The target is an MROH2B-like N-terminal HEAT-repeats domain-containing protein from Strongyloidea.

Target sequence: MKSIGAHQPNTLLTACHQYLLQNPKLSPPCKAFVLNAIDSVVSDTKIVNELDEQLVLLIINLATQEMTMTTKEADADWAESAKTVLVTLAKSRRFVSHVMDAVLQKFPPGLTTSPHRYIVLTMATVAEHNPLGLVPFLTDILSRTVPLLSHVRNDHLRSAWTRAICSFCECIRECETERPKEAEENDVEAGVVSKYEWGPSAERRDSEDVLKTSSDVRRDSEDVGNRAW

Starting binder: MTLAEQLKQIAIHLFGDDEAAEGFMEAIDDGDDEKADKYLEKLEERYKDSPFAEEYLRLIRAMSRLLRSISFFEREEAAA

Computed backbone of the complex, before any changes:
């Protein structure tokens, strides 16, 4: 209800968070309904800017956990509702870094296993809606992505990664057209690295060749996991 | 590793040992836009009938635009 969320948003969000936490056996449609109620509150930018930060961090962690618990096509509305909460919060300069930190924490340990399909779709959607907020994370994202892509064989997961990488490319291009001009004249480039967070040539130099890993990955073997559904 | 190098490694993993992908990336490194266009066309032709053709074609075009932009600025800085 819009009027209740507009007057006491911290109370409503606390209740939604506690309800989901205390009722892990709720049906997927019920979980989606509660997540959509959370999204309706955080969609108002005035409300988001004044929310208690610790409560929003709890909501981010909850939505991320709920999203990664989804395992099948019947869970799609549940997963999508969780993603929507995260993307809505990631549109805020106040919370985009917290959302990205939570999302990156869901990469499995090791170098060769993809996160859940909806983690990938969340990153793609954040890049599409808040490219300036995503750019600081791209080096980390891409460094994690390079070693795992050769092991992704599920068509839906490959499609999600293809969309995400396209969104990252568009994100980088948009940030190039909005690059701050004054940083170039200060000659702080002699020792300052902050400029490289905007430029495509940042963090370069040590890459050599990378050749042969791609040919080994094109096998037809199925890599099926709950992450790929 | 630079952003451009990360993107080239990603392209290798997505397109495998495709000769056109390797030719495209070599053309980008050489600043040879005509050869890059030639290999890009071959990549697009290869994937136009794939089950995820729209996504692959969008990615190929976005990556090409970005990599050419990076290569152009790198060549311009070296010439100065």
């Amino acid at each position: 209800m819009k009027s209740i969320g507009a007057h006491q948003p911290n109370t409503l969000l606390t209740a939604c968070h506690q309800y989901l936490l205390q009722n892990p056996k709720l049906s997927p449609p019920c979980k989606a309904f509660v997540l959509n109620a959370i999204d309706s509150v955080v969609s108002d930018t005035k409300i988001v800017n004044e929310l208690d930060e610790q409560l929003v961090l709890l909501i981010i962690n909850l939505a991320t956990q709920e999203m990664t618990m989804t395992t099948k096509e019947a869970d799609a509305d549940w997963a999508e509702s969780a993603k929507t909460v995260l993307v809505t919060l990631a549109k805020s300069r106040r919370f985009v870094s917290h959302v990205m930190d939570a999302v990156l924490q869901k990469f499995p340990p090791g170098l060769t296993t993809s996160p859940h399909r909806y983690i990938v779709l969340t990153m793609a959607t954040v890049a599409e809606h808040n490219p300036l907020g995503l750019v600081p994370f791209l080096t980390d994202i891409l460094s994690r992505t390079v070693p795992l892509l050769s092991h992704v064989r599920n068509d839906h997961l490959r499609s999600a990664w293809t969309r995400a990488i396209c969104s990252f490319c568009e994100c980088i291009r948009e940030c190039e057209t909005e690059r701050p001009k004054e940083a170039e004249e200060n000659d702080v480039e002699a020792g300052v690295v902050s400029k490289y967070e905007w430029g495509p040539s940042a963090e370069r130099r040590d890459s050599e060749d990378v050749l042969k890993t791609s040919s080994d990955v094109r096998r037809d073997s199925e890599d099926v996991g709950n992450r790929a559904w | 590793m630079t952003l451009a190098e990360q993107l080239k490694q990603i392209a290798i993993h997505l397109f495998g040992d495709d000769e056109a992908a390797e030719g495209f990336m070599e053309a980008i490194d050489d600043g040879d836009d005509e050869k890059a266009d030639k290999y890009l066309e071959k990549l697009e032709e290869r994937y136009k009938d794939s089950p995820f053709a729209e996504e692959y074609l969008r990615l190929i075009r976005a990556m090409s635009r970005l990599l050419r932009s990076i290569s152009f600025f790198e060549r311009e800085e070296a010439a100065a």

Nothing here was measured: all structures and effects on binding are model predictions.

## Variant 1

Problem: The reference, meaning the best binder so far, is initially the starting design. Its Thr2 grazes target Ser201 and Ala202, while Leu14 lies against Leu149 and Ile165 and makes a backbone hydrogen bond to Arg158. Characterise the predicted effect of T2W+L14E on binding.

Solution: Very unfavourable, with no reliable binding mode found. A charge beside hydrophobic target residues is a plausible cause, though the tryptophan may contribute.

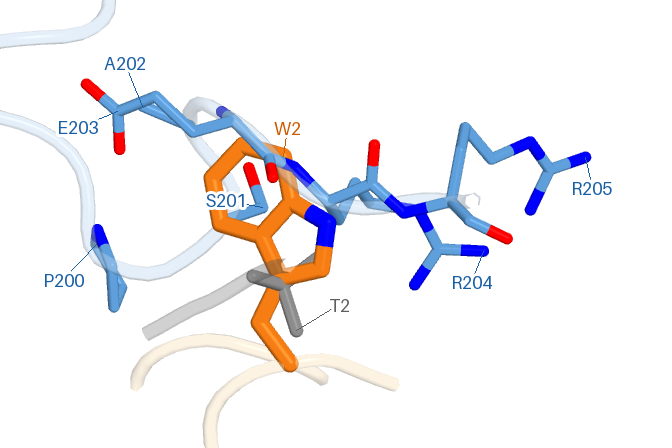
T2W on the reference pose near target Ser201 and Ala202, with the old side chain gray, the new orange and target residues blue. These views use one predicted model apiece and draw its polar contacts as dashes; the description keeps to bonds found in a majority of the models.

## Variant 2

Problem: Binder Thr2 brushes target Ser201 and Ala202, Gln9 contacts Val146 and Val210, and Glu55 hydrogen-bonds to Ser159. T2Q+Q9T+E55S: keep or toss?

Solution: Toss; predicted binding worsens, and the placement is uncertain. The shorter Thr9 and Ser55 may not reach their partners, but the substitutions cannot be separated.

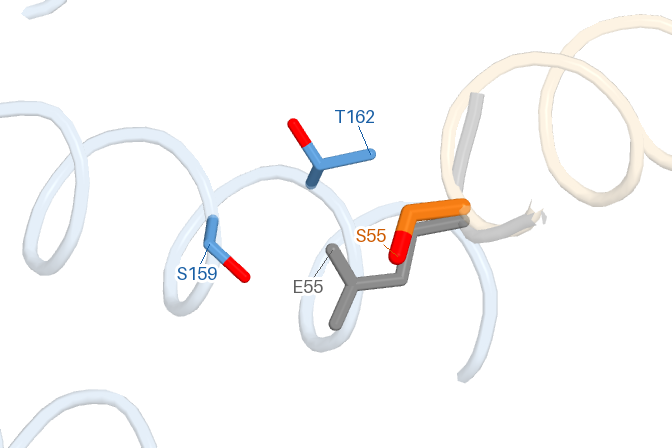
E55S on the reference pose, near target Ser159 and Thr162.

## Variant 3

Problem: Binder Glu55 hydrogen-bonds to target Ser159, and Leu59 rests on Thr162, Ile165 and Cys166, both from the binder's fourth helix. Describe the change in predicted affinity from E55D+L59M.

Solution: It rises, and this becomes the reference. In a shifted pose, Asp55 only skims target Ser159 and Thr162, while Met59 keeps leucine's partners. Flexible methionine may fit them better, though either substitution could be responsible.

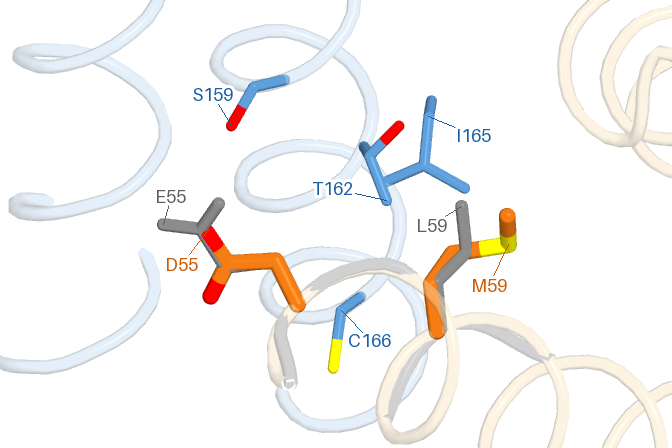
E55D+L59M, with the old binder on the new pose, near target Ser159, Thr162, Ile165 and Cys166.

## Variant 4

Problem: Binder Glu22 and Pro51 make no lasting contact, and Ala62 lightly touches target Cys166, Cys169 and Glu170. Is E22R+P51K+A62G expected to bind worse?

Solution: Yes, much worse, with no dependable pose. Glycine may loosen the fourth helix, and losing proline may alter the preceding loop.

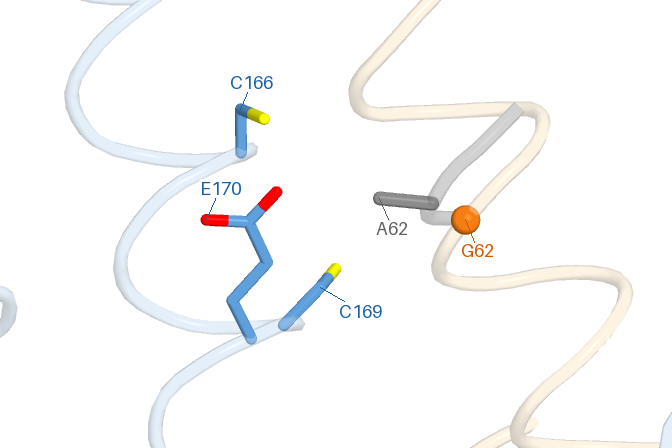
A62G on the reference pose, near target Cys166, Cys169 and Glu170.

## Variant 5

Problem: Binder Leu3 contacts target Ile172, while Arg65 currently has no stable partner. Is L3I+R65I predicted to be worse at binding than the reference?

Solution: Yes, far worse, and it cannot be placed confidently. Arg65 paired with target Glu170 in the starting design, so losing that option may matter.

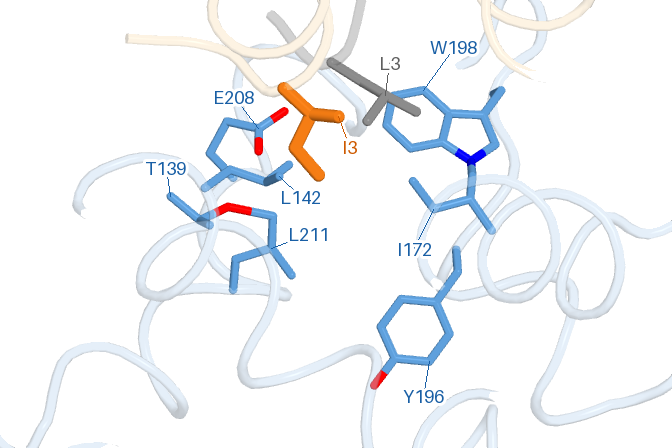
L3I near target Thr139, Leu142 and Ile172.

## Variant 6

Problem: In the binder's first helix, Leu3 meets target Ile172, and Gln6 meets Leu142 and Val146. Phe73 has no regular contact. Is L3I+Q6L+F73M bad news for predicted binding?

Solution: No, it is good news, and becomes the reference. Leu6 sits against target Thr139, Leu142 and Ser143, while Ile3 and Met73 touch only lightly. As the pose shifts, binder Leu7 gains Leu142, Arg58 gains Cys166 and Arg65 regains its Glu170 salt bridge, although Leu14 leaves Leu149.

Leucine plausibly suits hydrophobic Leu142 better than glutamine, but is not tested alone. L3I is tolerated here, casting suspicion on R65I in variant 5.

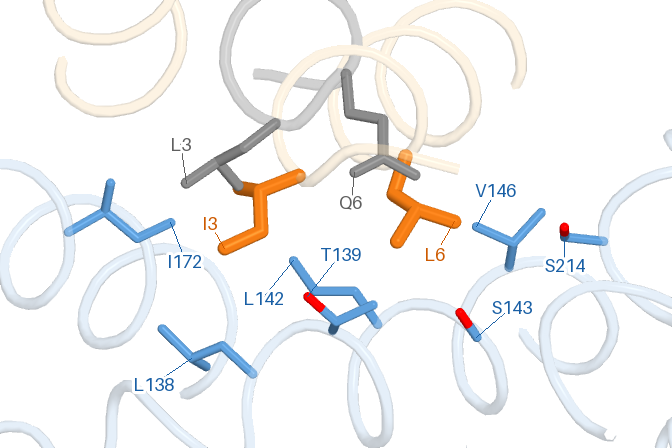
L3I+Q6L near target Leu138, Thr139, Leu142, Ser143 and Ile172.

## Variant 7

Problem: Binder Leu6 contacts target Thr139, Leu142 and Ser143, whereas Arg46 has no consistent partner. Characterise the predicted effect of L6F+R46K.

Solution: Unfavourable; modelled binding suffers. Phe6 keeps the same partners and Lys46 gains none. The pose shifts, adding contacts elsewhere but parting binder Leu7 from target Leu142. The rigid ring may fit less comfortably than leucine.

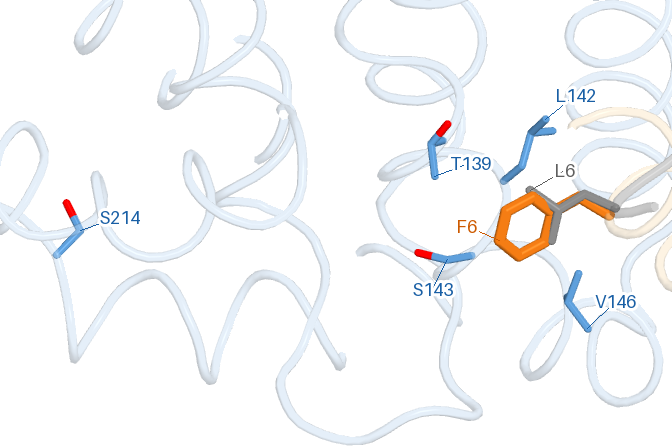
L6F near target Thr139, Leu142 and Ser143.

## Variant 8

Problem: Binder His13 lies on target Leu149, Arg58 lies on Cys166, and loop residue Gly16 has no persistent contact. H13W+G16D+R58W: keep or toss?

Solution: Toss; predicted binding is far worse, with no credible pose. The tryptophans may crowd the interface, or the loop may need glycine's flexibility.

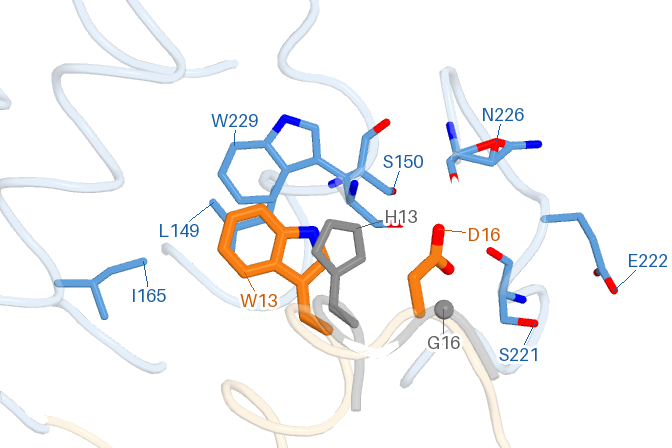
H13W+G16D on the reference pose, near target Leu149, Ser150 and Ile165.

## Variant 9

Problem: Binder Ala4 makes no stable contact, and His13 rests on target Leu149. Describe the change in predicted affinity from A4K+H13E.

Solution: It rises, giving a new reference. Glu13 contacts target Val146 and hydrogen-bonds to Ser150, while Lys4 stays unpartnered. In the adjusted pose, binder Leu14 regains Leu149, Phe52 meets His156 and Asp55 hydrogen-bonds to Ser159, although Leu6 and Leu7 lose contacts. Glutamate accepting a bond from serine is the likelier explanation, but Lys4 could help indirectly.

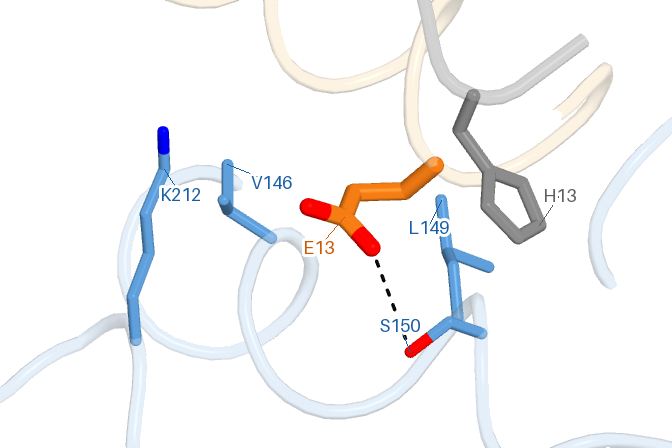
H13E, with the old binder on the new pose, near target Val146, Leu149 and Ser150.

## Variant 10

Problem: Binder Ala62 now nestles against target Cys166 and Glu170, while Glu77 has no lasting partner. Is A62G+E77D expected to bind worse?

Solution: Yes, much worse. Gly62 merely grazes target Cys169, and Asp77 gains nothing. Both A62G variants fare badly, suggesting that alanine's methyl group supplies useful packing and helix stability.

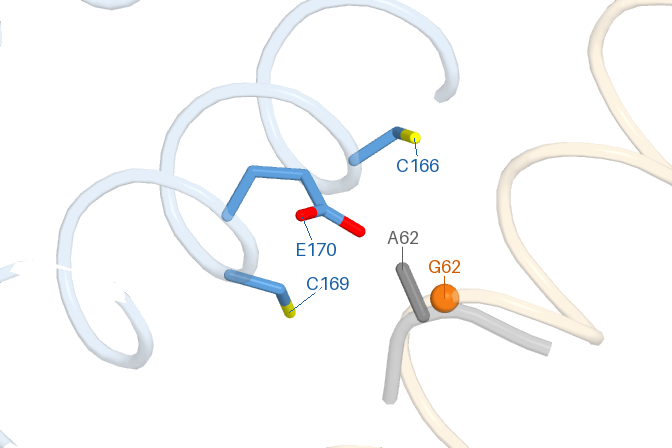
A62G near target Cys166, Cys169 and Glu170.

## Variant 11

Problem: Binder Tyr47 has no regular contact, and loop residue Phe52 covers target Asp155, His156 and Ser159. Is Y47R+F52D predicted to be worse than the reference?

Solution: No, it is about equivalent, so the reference stays. Arg47 remains unpartnered, while Asp52 forms a salt bridge with target Arg158. This may offset the shifted pose's losses, including hydrogen bonds to Ser150 and Ser159.

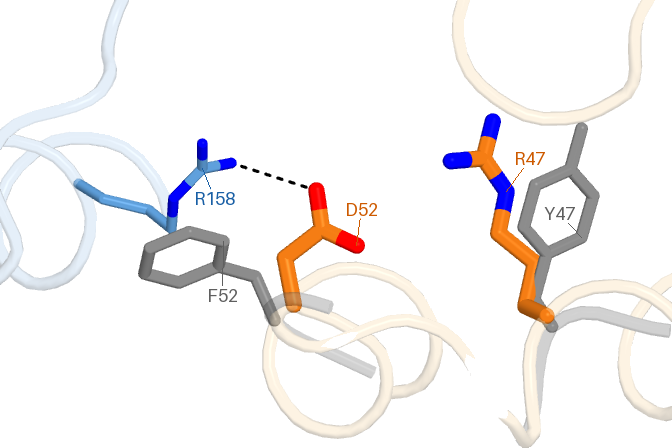
Y47R+F52D, with the old binder on the new pose, near target Arg158.

## Variant 12

Problem: Binder Tyr56 hydrogen-bonds to target Arg158 and leans on Thr162, with Tyr47 and Phe52 as just described. Is Y47R+F52D+Y56D bad news for predicted binding?

Solution: Yes, very bad news. Asp56 holds no contact, and Asp52 now sits near the like-charged target Asp155. Only Y56D distinguishes this from variant 11, so it accounts for the drop. Aspartate probably lacks tyrosine's reach and packing surface.

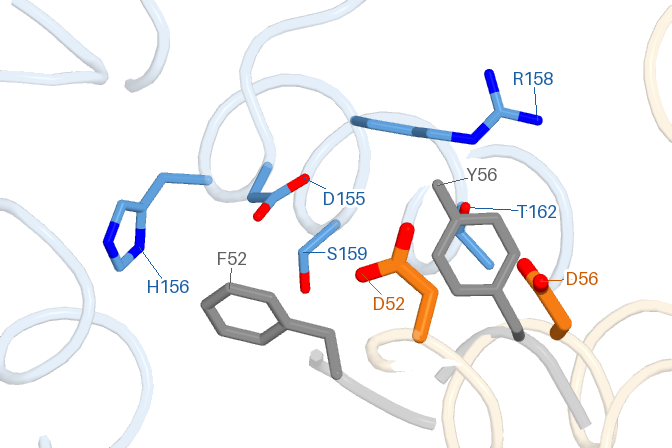
F52D+Y56D near target Asp155, Arg158 and Thr162.

## Variant 13

Problem: Binder Asp55 hydrogen-bonds to target Ser159 and contacts Arg163, while Met63 brushes Ile165 and Cys169. Characterise the predicted effect of D55E+M63R.

Solution: Strongly unfavourable, with no trustworthy pose. The starting design accommodated Glu55, so arginine's charge beside a hydrophobic target patch is the stronger suspect.

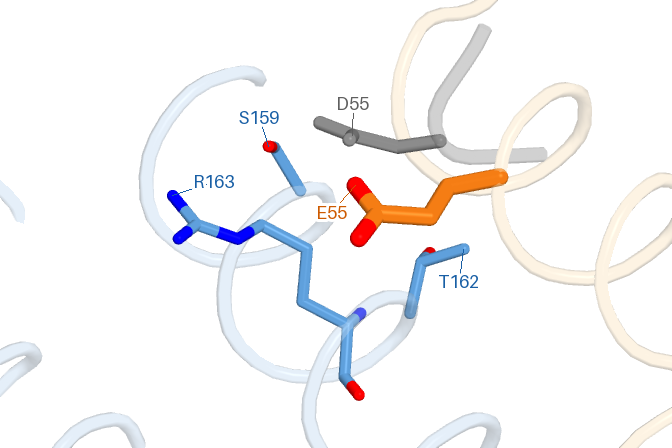
D55E on the reference pose, near target Ser159, Thr162 and Arg163.

## Variant 14

Problem: Binder Met1 skims target Glu197 and Trp198, and Phe52 covers Asp155, His156 and Ser159. M1P+F52D: keep or toss?

Solution: Either; predicted binding is about unchanged, and the reference stands. In a different pose, Pro1 grazes target Thr139 and Ser143, and Asp52 grazes Ser159. The aromatic ring appears dispensable even without a replacement salt bridge.

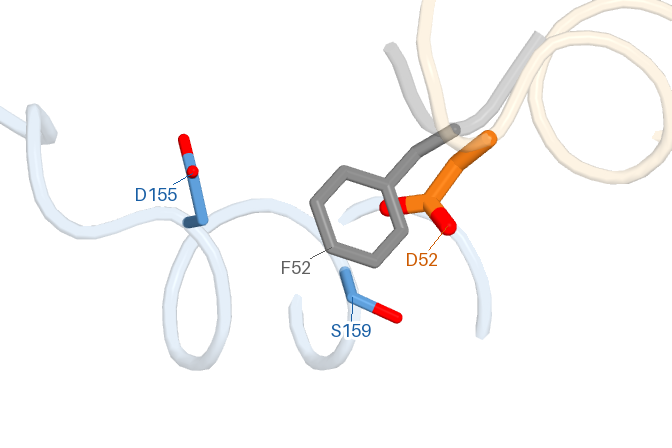
F52D, with the old binder on the new pose, near target Asp155 and Ser159.

## Variant 15

Problem: Binder Asp18 and Phe72 lack stable contacts, while Phe52 meets target Asp155, His156 and Ser159. Describe the change in predicted affinity from D18I+F52D+F72N.

Solution: It falls sharply. Asp52 pairs with target Arg158, while binder Tyr56 loses its hydrogen bond to that arginine. Since F52D is tolerated elsewhere, D18I or F72N may act indirectly; neither new residue holds a contact that would explain it.

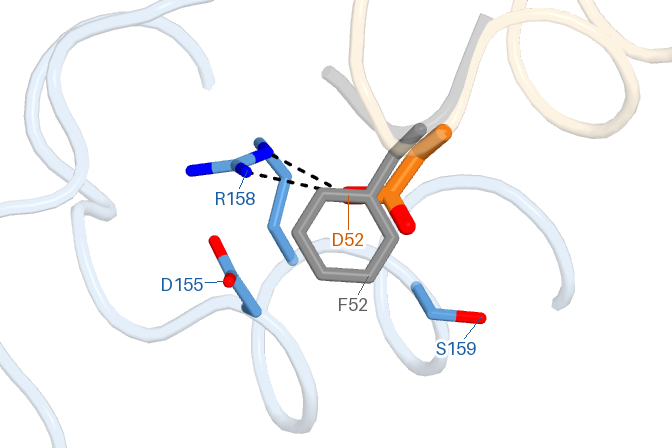
F52D, with the old binder on the new pose, near target Asp155, Arg158 and Ser159.

## Variant 16

Problem: Binder Tyr47 is unpartnered, and Met63 lightly touches target Ile165 and Cys169. Is Y47R+M63F expected to bind worse?

Solution: No, about equally, so the reference is retained. Phe63 settles against target Cys169. Binder residues 3, 6 and 7 gain contacts while 10, 13 and 14 lose some, perhaps an even trade.

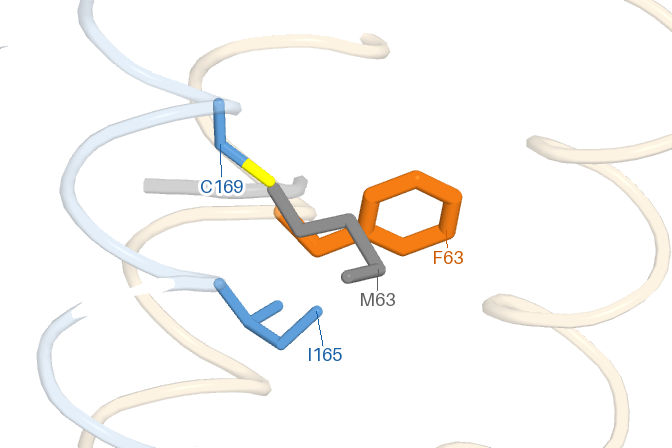
M63F near target Ile165 and Cys169.

## Variant 17

Problem: Binder Thr2 now has no regular contact, Leu7 grazes target Cys169, and Tyr56 engages Arg158 and Thr162. Is T2N+L7K+Y56K predicted to be worse than the reference?

Solution: Yes, far worse, with no convincing placement. Lys56 discards tyrosine's ring and may repel target Arg158, though replacing hydrophobic Leu7 could also hurt.

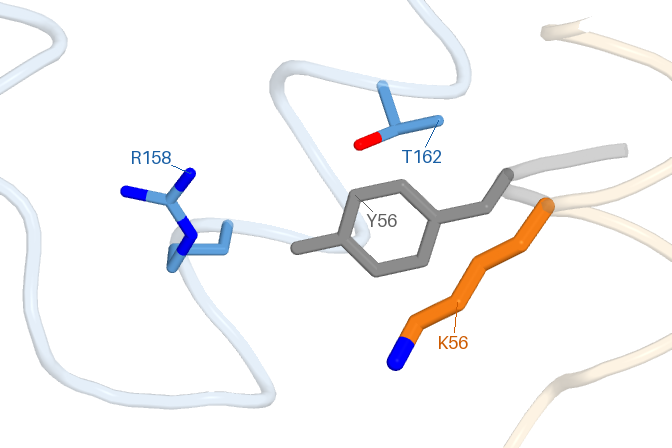
Y56K on the reference pose, near target Arg158 and Thr162.

## What the target wants

Variant 9 is the best design, carrying L3I+A4K+Q6L+H13E+E55D+L59M+F73M. It is predicted to bind far better than the start, with a confidently modelled interface.

Final binder: MTIKELLKQIAIELFGDDEAAEGFMEAIDDGDDEKADKYLEKLEERYKDSPFAEDYLRMIRAMSRLLRSISFMEREEAAA

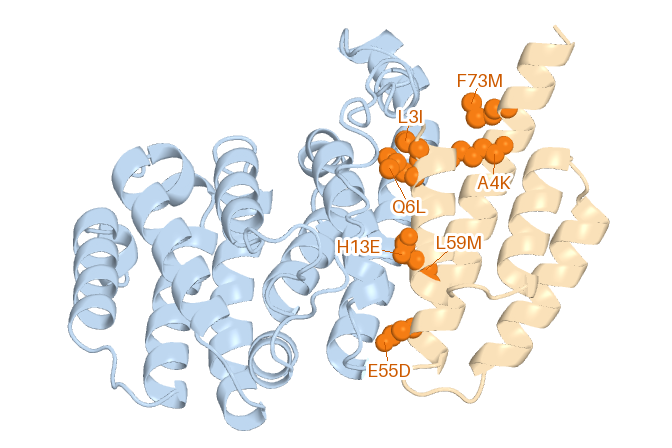
The final complex, with the target pale blue, the binder pale orange and substituted side chains as orange spheres.

The predictions favour two binder helices presenting hydrophobic side chains, though most positions are tested only in combination or not at all. On the first helix, Ile3 meets target Ile172 and Val193, Leu6 meets Leu142 and Trp198, and Ile10 and Leu14 share Leu149. On the fourth, Met59 covers target Thr162, Ile165 and Cys166, small Ala62 fits against Cys166, and Leu66 meets Cys169 and Ile172.

Around this core, the favoured polar pairings are binder Glu13 with target Ser150, Asp55 with Ser159, Arg65 with Glu170, and Tyr56 with Arg158. Tyr56 has the most direct support. Position 52 can take phenylalanine or aspartate, and 63 methionine or phenylalanine.

The predictions argue against aspartate or lysine at binder position 56 and glycine at 62. More tentatively, they disfavour charges at 7, 14 and 63, phenylalanine at 6, tryptophan at 13 or 58, and isoleucine at 65.